Nanobody edits against a bacterial glutaredoxin

The surface this nanobody covers on its target, a bacterial glutaredoxin, combines one side of a helix, the loop that follows it and part of the neighbouring β-sheet. It is a mixture of aromatic and aliphatic side chains, glycines and a few polar or charged groups.

Target sequence: MQVLSYGTSWCAQTQLLRRLLDRLGVPYRYVDLETHPEVHPTLRFLTGGRLSHPVVYVGGEVLVEPTPAELERALWRRGYLWW

Starting nanobody (VHH): QVQLQESGGGLVQAGGSLTLSCAVSGLISSIDPMGWFRQAPGKEREFVAAIIWSDGSTYYTDSVKGRFTISRDNAKNTVFLQMNSLKPEDTAVYYCAALVLVLAYIDTGEELYLYWGQGTQVTVSS

The predicted pose of the binder on its target:
């Protein structure tokens, strides 16, 4: 399974989460919501009807506007991190 | 290929109830969540309800909370939408949706895609 990161280039929270994934060595795909408007219904589905971002999909778990700590805990929980 | 089959739509008087169902067939890497959108004439398709397969969590748009209940059949990839206390503003085509992990054409990664059923008409008369 792949980690998916949804957000925008101007959103600081989006970029902080991407930097965390890079630092942890976790491969991910980034989808920019401004250049990919076709994914907006997907984001609305994941967030209960809003177009909230950032959103990170972690191996079956959806994180809406997570903090870096929440993302790291989810990566641990889902088996993406090793000691 | 993912296939979504809706059923249960129809005409009902205000205050009435309907149950929609949607079965997903076809094999793909994963499906999570499943749920419902609706589209009234002249309006954009809007989110109604979702259920997360992995933990059973449910989400609803505000206008249906307390009236609609989404559930699943654990033995099959089937979801249900129980619609109670129906109002004329619930009149719409209801679309089943499933979020599916697929390969992206442009790169070798995988993407989540939202698949749609054909739609079923729900009409609530006053």
């Amino acid at each position: 399974m792949q980690v998916l990161s949804y957000g925008t280039s101007w959103c600081a929270q989006t970029q902080l989460l991407r930097r965390l994934l890079d630092r942890l060595g976790v491969p991910y795909r980034y989808v920019d919501l401004e250049t990919h408007p076709e994914v907006h219904p997907t984001l609305r589905f994941l967030t209960g009807g809003r177009l909230s971002h950032p959103v990170v999909y972690v191996g079956g778990e959806v994180l809406v506007e997570p903090t870096p700590a929440e993302l790291e805990r989810a990566l641990w929980r889902r088996g993406y991190l090793w000691w | 290929q993912v296939q979504l089959q809706e059923s249960g739509g129809g005409l009902v008087q205000a205050g009435g109830s309907l149950t929609l169902s949607c079965a997903v067939s076809g094999l793909i890497s994963s499906i999570d969540p499943m749920g419902w959108f609706r589209q009234a004439p002249g309006k954009e398709r809007e989110f109604v309800a979702a259920i997360i397969w992995s933990d059973g969590s449910t989400y609803y748009t505000d206008s249906v909370k307390g009236r609609f209940t989404i559930s699943r059949d654990n033995a099959k990839n089937t979801v249900f939408l129980q619609m109670n206390s129906l109002k004329p503003e619930d009149t719409a085509v209801y679309y089943c949706a499933a979020l599916v992990l697929v390969l992206a054409y442009i790169d070798t990664g995988e993407e989540l895609y939202l698949y749609w059923g054909q739609g079923t008409q729900v009409t609530v008369s006053s």

On the target, the helix contributes P41, T42, R44, F45 and L46, the strands L4, Y6, R29, Y57 and V62, and the loops Q2, G48, G49 and G60. Numbering runs sequentially along each chain and follows no antibody scheme. All structures and outcomes here are predictions, with no experimental support. Each variant is made from the running best and compared with it, beginning with the starting nanobody, which cannot be placed reliably on the target.

1. E110S/E111A is inferior to the starting design by the score. It removes two adjacent negative charges from CDR3. Neither design has a dependable pose, so there are no contacts to explain the result.

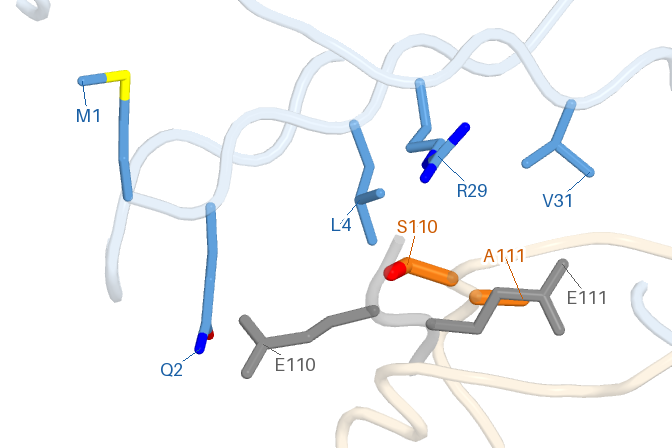
E110S/E111A near target Q2, L4 and R29, with old side chains in gray, new ones in orange and target residues in blue. Each close-up shows one of several predicted models, with close polar atoms joined by dashes; the description keeps to bonds found in a majority of the models.

2. L101D/L114F is also inferior by the score. One CDR3 leucine becomes an acid and another an aromatic ring. The placement remains uncertain, and the two effects cannot be separated.

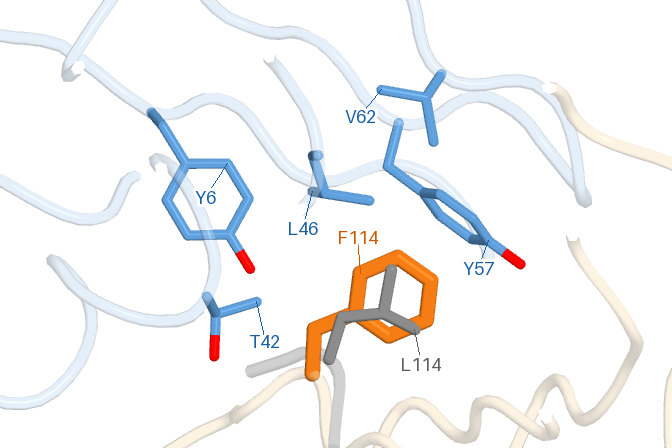
L114F near target T42, L46 and Y57, with the old binder laid onto the new pose.

3. With P33E/E110S, the modelled interface deteriorates. In effect, a negative charge moves from CDR3 to CDR1, again without a pose worth interpreting. The starting design remains the running best.

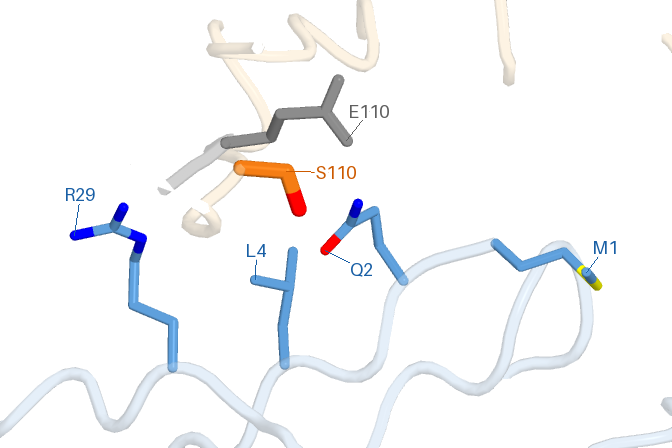
E110S beside target Q2, L4 and R29.

4. I52K/L112P is superior by the score and becomes the running best. The nanobody now has a credible pose, in which P112 of CDR3 rests against target Y57, while K52 of CDR2 makes no consistent contact. Proline pairs well with aromatic rings and restricts the backbone, so it may help organize the loop, although this variant cannot assign the gain to either edit.

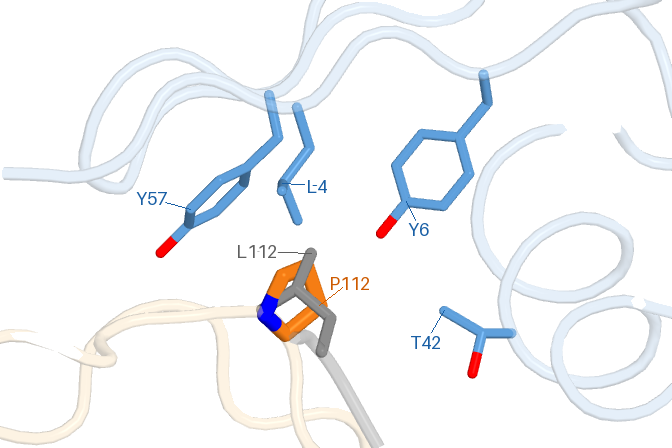
L112P with target L4, Y6, T42 and Y57.

5. L101G makes the modelled interface deteriorate. In the running best, L101 of CDR3 forms a backbone hydrogen bond to target Y57 and lies against target V62; with glycine, the pose becomes uncertain. Glycine could still form that bond, so the likely cost is lost packing or a more flexible loop.

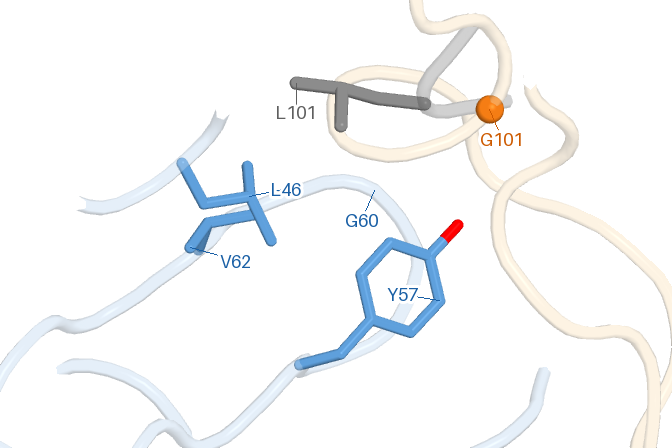
L101G laid onto the earlier pose, near target L46, Y57 and V62.

6. L99F/P112V is far inferior by the score. Before the edits, L99 of CDR3 nestles against T42, F45 and L46 of the target helix, and binder P112 meets target Y57. Afterwards there is no reliable placement. The larger ring may crowd the helix, the valine may loosen the loop, or both.

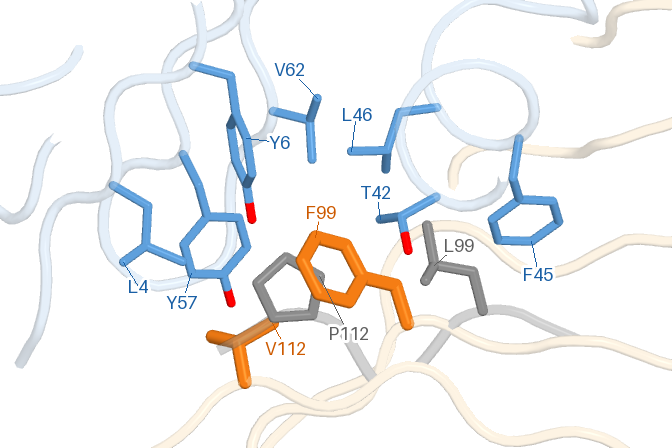
L99F/P112V among target T42, F45, L46 and Y57.

7. With L99E/E111W, the modelled interface deteriorates sharply. A carboxylate replaces the leucine facing target F45 and L46, and tryptophan cannot keep the salt bridge between binder E111 and target R29. Either burying a charge or losing a charge pair could explain why the pose is no longer well defined.

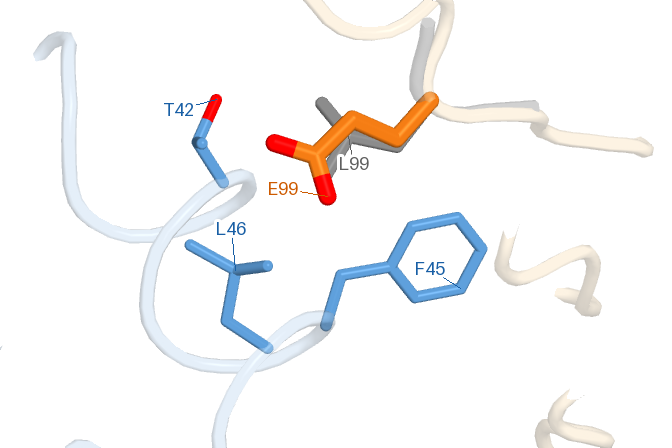
L99E overlaid on the earlier pose, beside target T42, F45 and L46.

8. P33N/G35I is markedly inferior by the score. Both CDR1 positions lie by target F45, which binder P33 contacts and binder G35 only grazes. The variant has no trustworthy pose, perhaps because a polar amide and added bulk make a poorer seat for the phenyl ring.

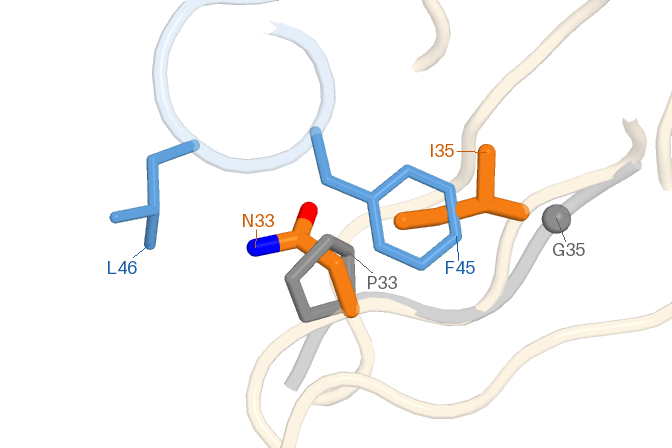
P33N/G35I laid onto the earlier pose, next to target F45 and L46.

9. L101V is inferior by the score. The leucine's backbone bond to target Y57 and its contact with target V62 give way to an uncertain placement. Valine is still hydrophobic, but its shorter, β-branched shape seems to serve less well in this particular background.

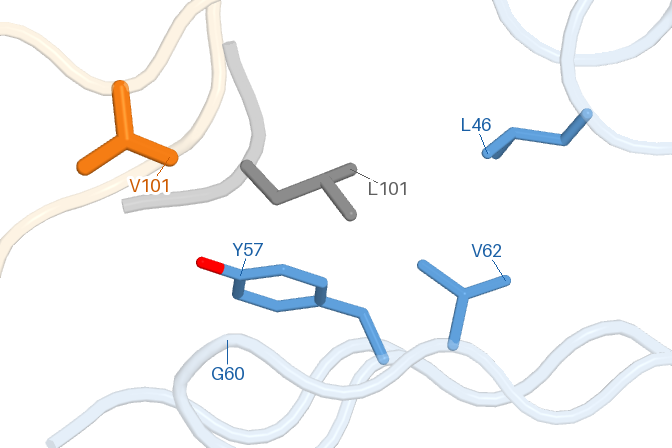
L101V superposed on the earlier pose, with target Y57, G60 and V62.

10. With P33T/V102N the modelled interface improves, and both edits join I52K/L112P in the running best. T33 keeps the proline's contact with target F45. In CDR3, V102 brushes target Y57 and G60, whereas N102 brushes only the tyrosine. Elsewhere, framework F47 gains a contact with target R44, and binder L99 loses its contact with target T42. This suggests a small resettling on the helix, for which neither edit can be credited alone.

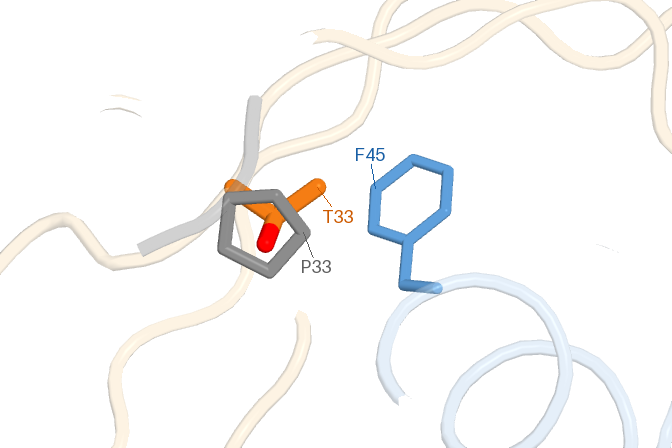
P33T beside target F45.

11. P112V, now on its own, is far inferior by the score. The proline's contact with target Y57 is replaced by no dependable pose at all. Valine is similar in size and also nonpolar, so the ring shape or backbone restraint of proline is probably what matters.

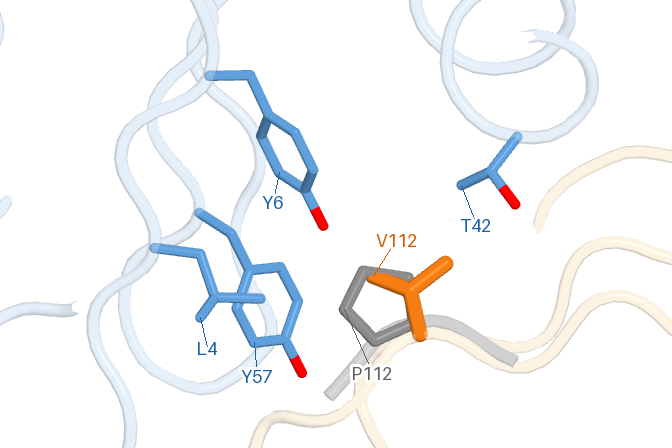
P112V laid onto the earlier pose, near target L4, Y6 and Y57.

12. T33S causes the modelled interface to deteriorate. Serine still touches target F45, and binder F47 even adds a contact with target G48, so the contacts do not readily explain the loss. Threonine's extra methyl group may give a closer fit against the ring.

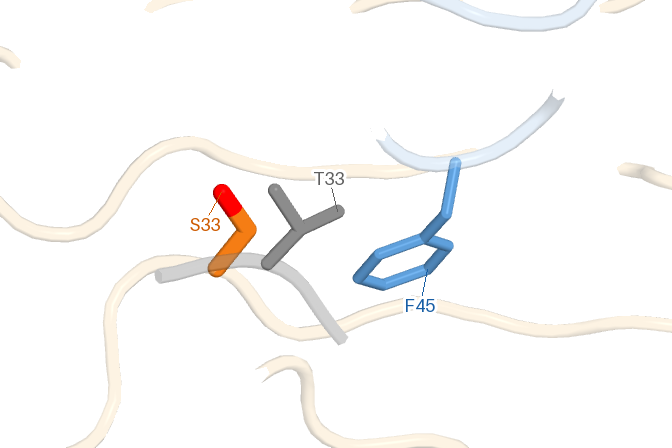
T33S next to target F45.

13. A97S/L101V is about level by the score and is not carried forward. In CDR3, S97 meets target F45 as the alanine does, and V101 retains both the backbone bond to target Y57 and the packing against target V62. Since L101V is costly in variant 9, its effect appears to depend on context, whether that is the accompanying A97S or the P33T/V102N background.

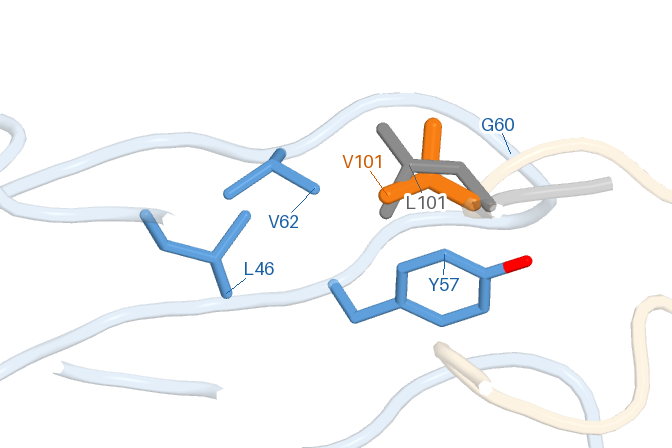
L101V with target L46, Y57 and V62.

14. With G35Y, the modelled interface deteriorates severely. The glycine only just reaches target F45, and with tyrosine the nanobody cannot be placed with confidence. The absence of a side chain here probably leaves room for the target's ring, a reading that also fits the isoleucine in variant 8.

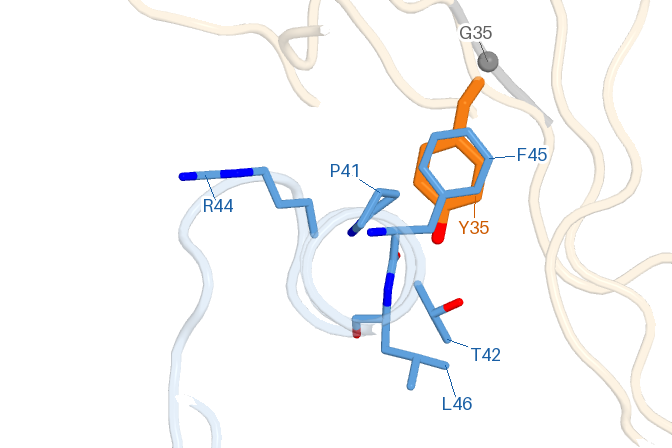
G35Y overlaid on the earlier pose, by target P41, R44 and F45.

15. T33R/N102P is inferior by the score. R33 stays against target F45 and adds a hydrogen bond to its backbone, while P102 skims target Y57 much as the asparagine does. The contacts show no obvious loss. The cost might lie in confining a long, charged side chain or in stiffening CDR3 at an awkward point, and the extra bond does not make up for it.

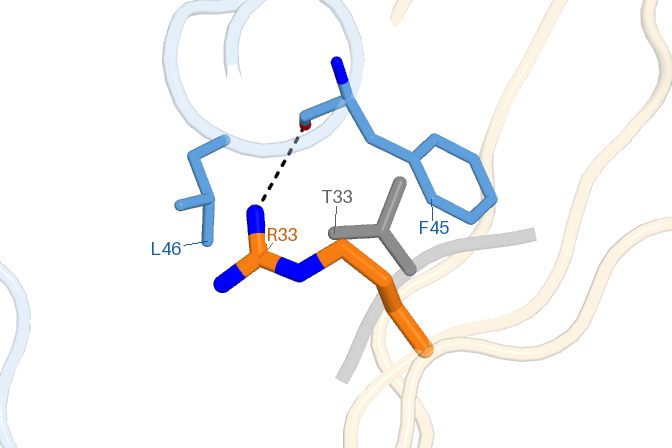
T33R beside target F45 and L46.

16. L99N is inferior by a wide margin in the score. The leucine lies against target F45 and L46, whereas the asparagine variant has no settled pose. The two side chains are broadly alike in shape, so this single edit points to polarity: an amide is a poor partner for a hydrophobic patch.

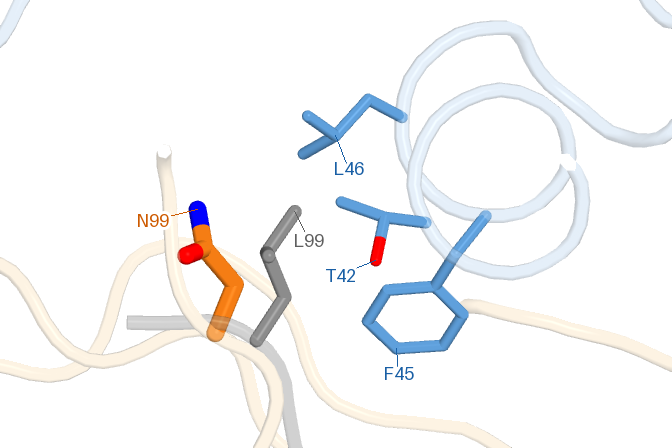
L99N facing target T42, F45 and L46.

17. With L99W/L114Y, the modelled interface deteriorates greatly. Both CDR3 leucines bear on the target helix, L99 on target F45 and L46, and L114 on target P41 and F45. With two large aromatics in their place, no reliable pose emerges. Crowding is a plausible cause, at either position or both.

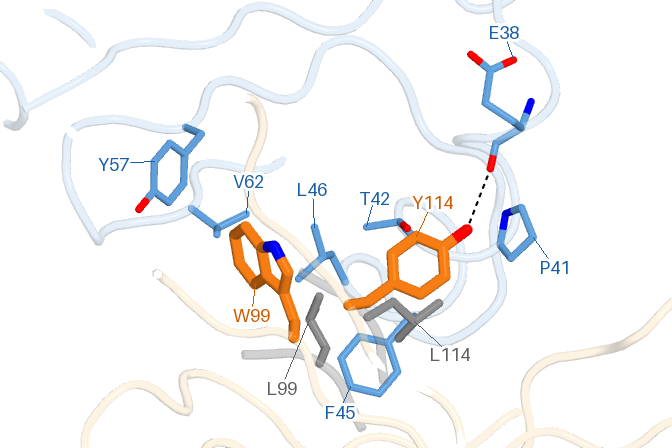
L99W/L114Y around target P41, T42, F45 and L46.

18. Y59D/L114P is far inferior by the score. Y59 of CDR2 lies over target G48, and binder L114 covers target P41 and F45; once both are changed, the placement is in doubt. Aspartate cannot offer a flat ring to the glycine backbone, and proline may distort the end of CDR3 while removing the leucine's reach. Their separate costs are unknown.

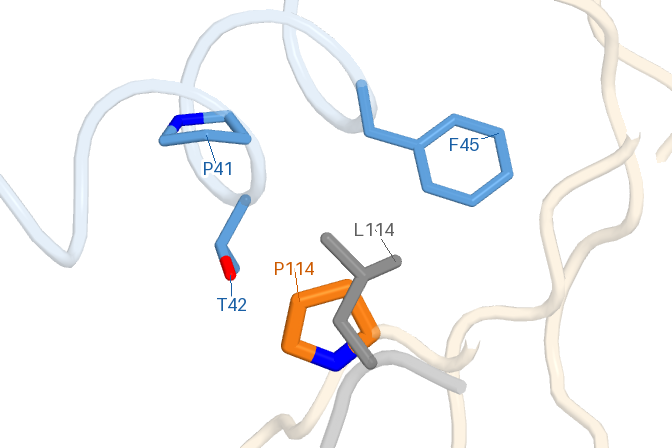
L114P near target P41, T42 and F45.

19. A98M is superior by the score and becomes the running best. Like the alanine, M98 of CDR3 makes only glancing contact with target F45, but binder P112 now reaches target L4 as well as target Y57. The methionine may therefore act indirectly, by adjusting how the loop sits on the sheet.

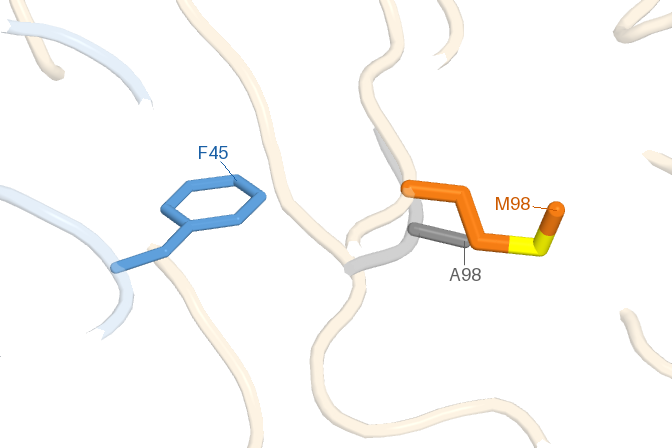
A98M with target F45.

The overall best design carries P33T/I52K/A98M/V102N/L112P. It is far superior to the start by the score, although confidence in its predicted interface is only moderate.

Final sequence: QVQLQESGGGLVQAGGSLTLSCAVSGLISSIDTMGWFRQAPGKEREFVAAIKWSDGSTYYTDSVKGRFTISRDNAKNTVFLQMNSLKPEDTAVYYCAMLVLNLAYIDTGEEPYLYWGQGTQVTVSS

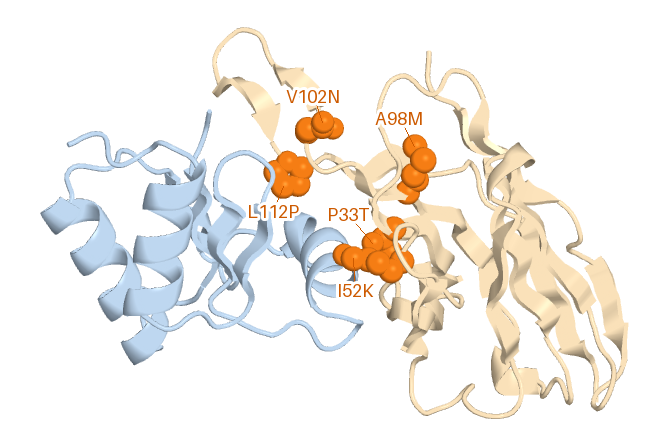
The whole final complex, with the target in pale blue, the binder in pale orange and side chains that differ from the start as orange spheres.

The predictions favor a binder that surrounds target F45 with a close-fitting, largely nonpolar pocket. Here it is built from binder T33, F37, F47, A50, A97, L99 and L114, so the framework shares the work with all three CDRs. Leucine is favored at binder position 99, threonine over serine at 33, and glycine at 35, apparently to leave space. Around this pocket, binder F37, L114 and W116 cover target P41, while binder F47 and Y59 lie against target G49 and G48, respectively. Keeping binder L114 and Y59 looks prudent, though they are only ever changed alongside other residues.

Over the target's sheet, the predictions favor proline at binder position 112, against target L4 and Y57, and an aliphatic residue at 101, with its backbone bonded to target Y57 and its side chain on target V62. Leucine is the safer choice there, with valine tolerated in one context. Methionine is preferred to alanine at binder position 98 despite little direct contact. Binder E111 supplies a salt bridge to target R29 and a hydrogen bond to target Q2, although no variant isolates its value. The changes to avoid, as modelled, are polar or bulky aromatic residues at binder position 99, large side chains at 35, glycine at 101 and loss of the proline at 112.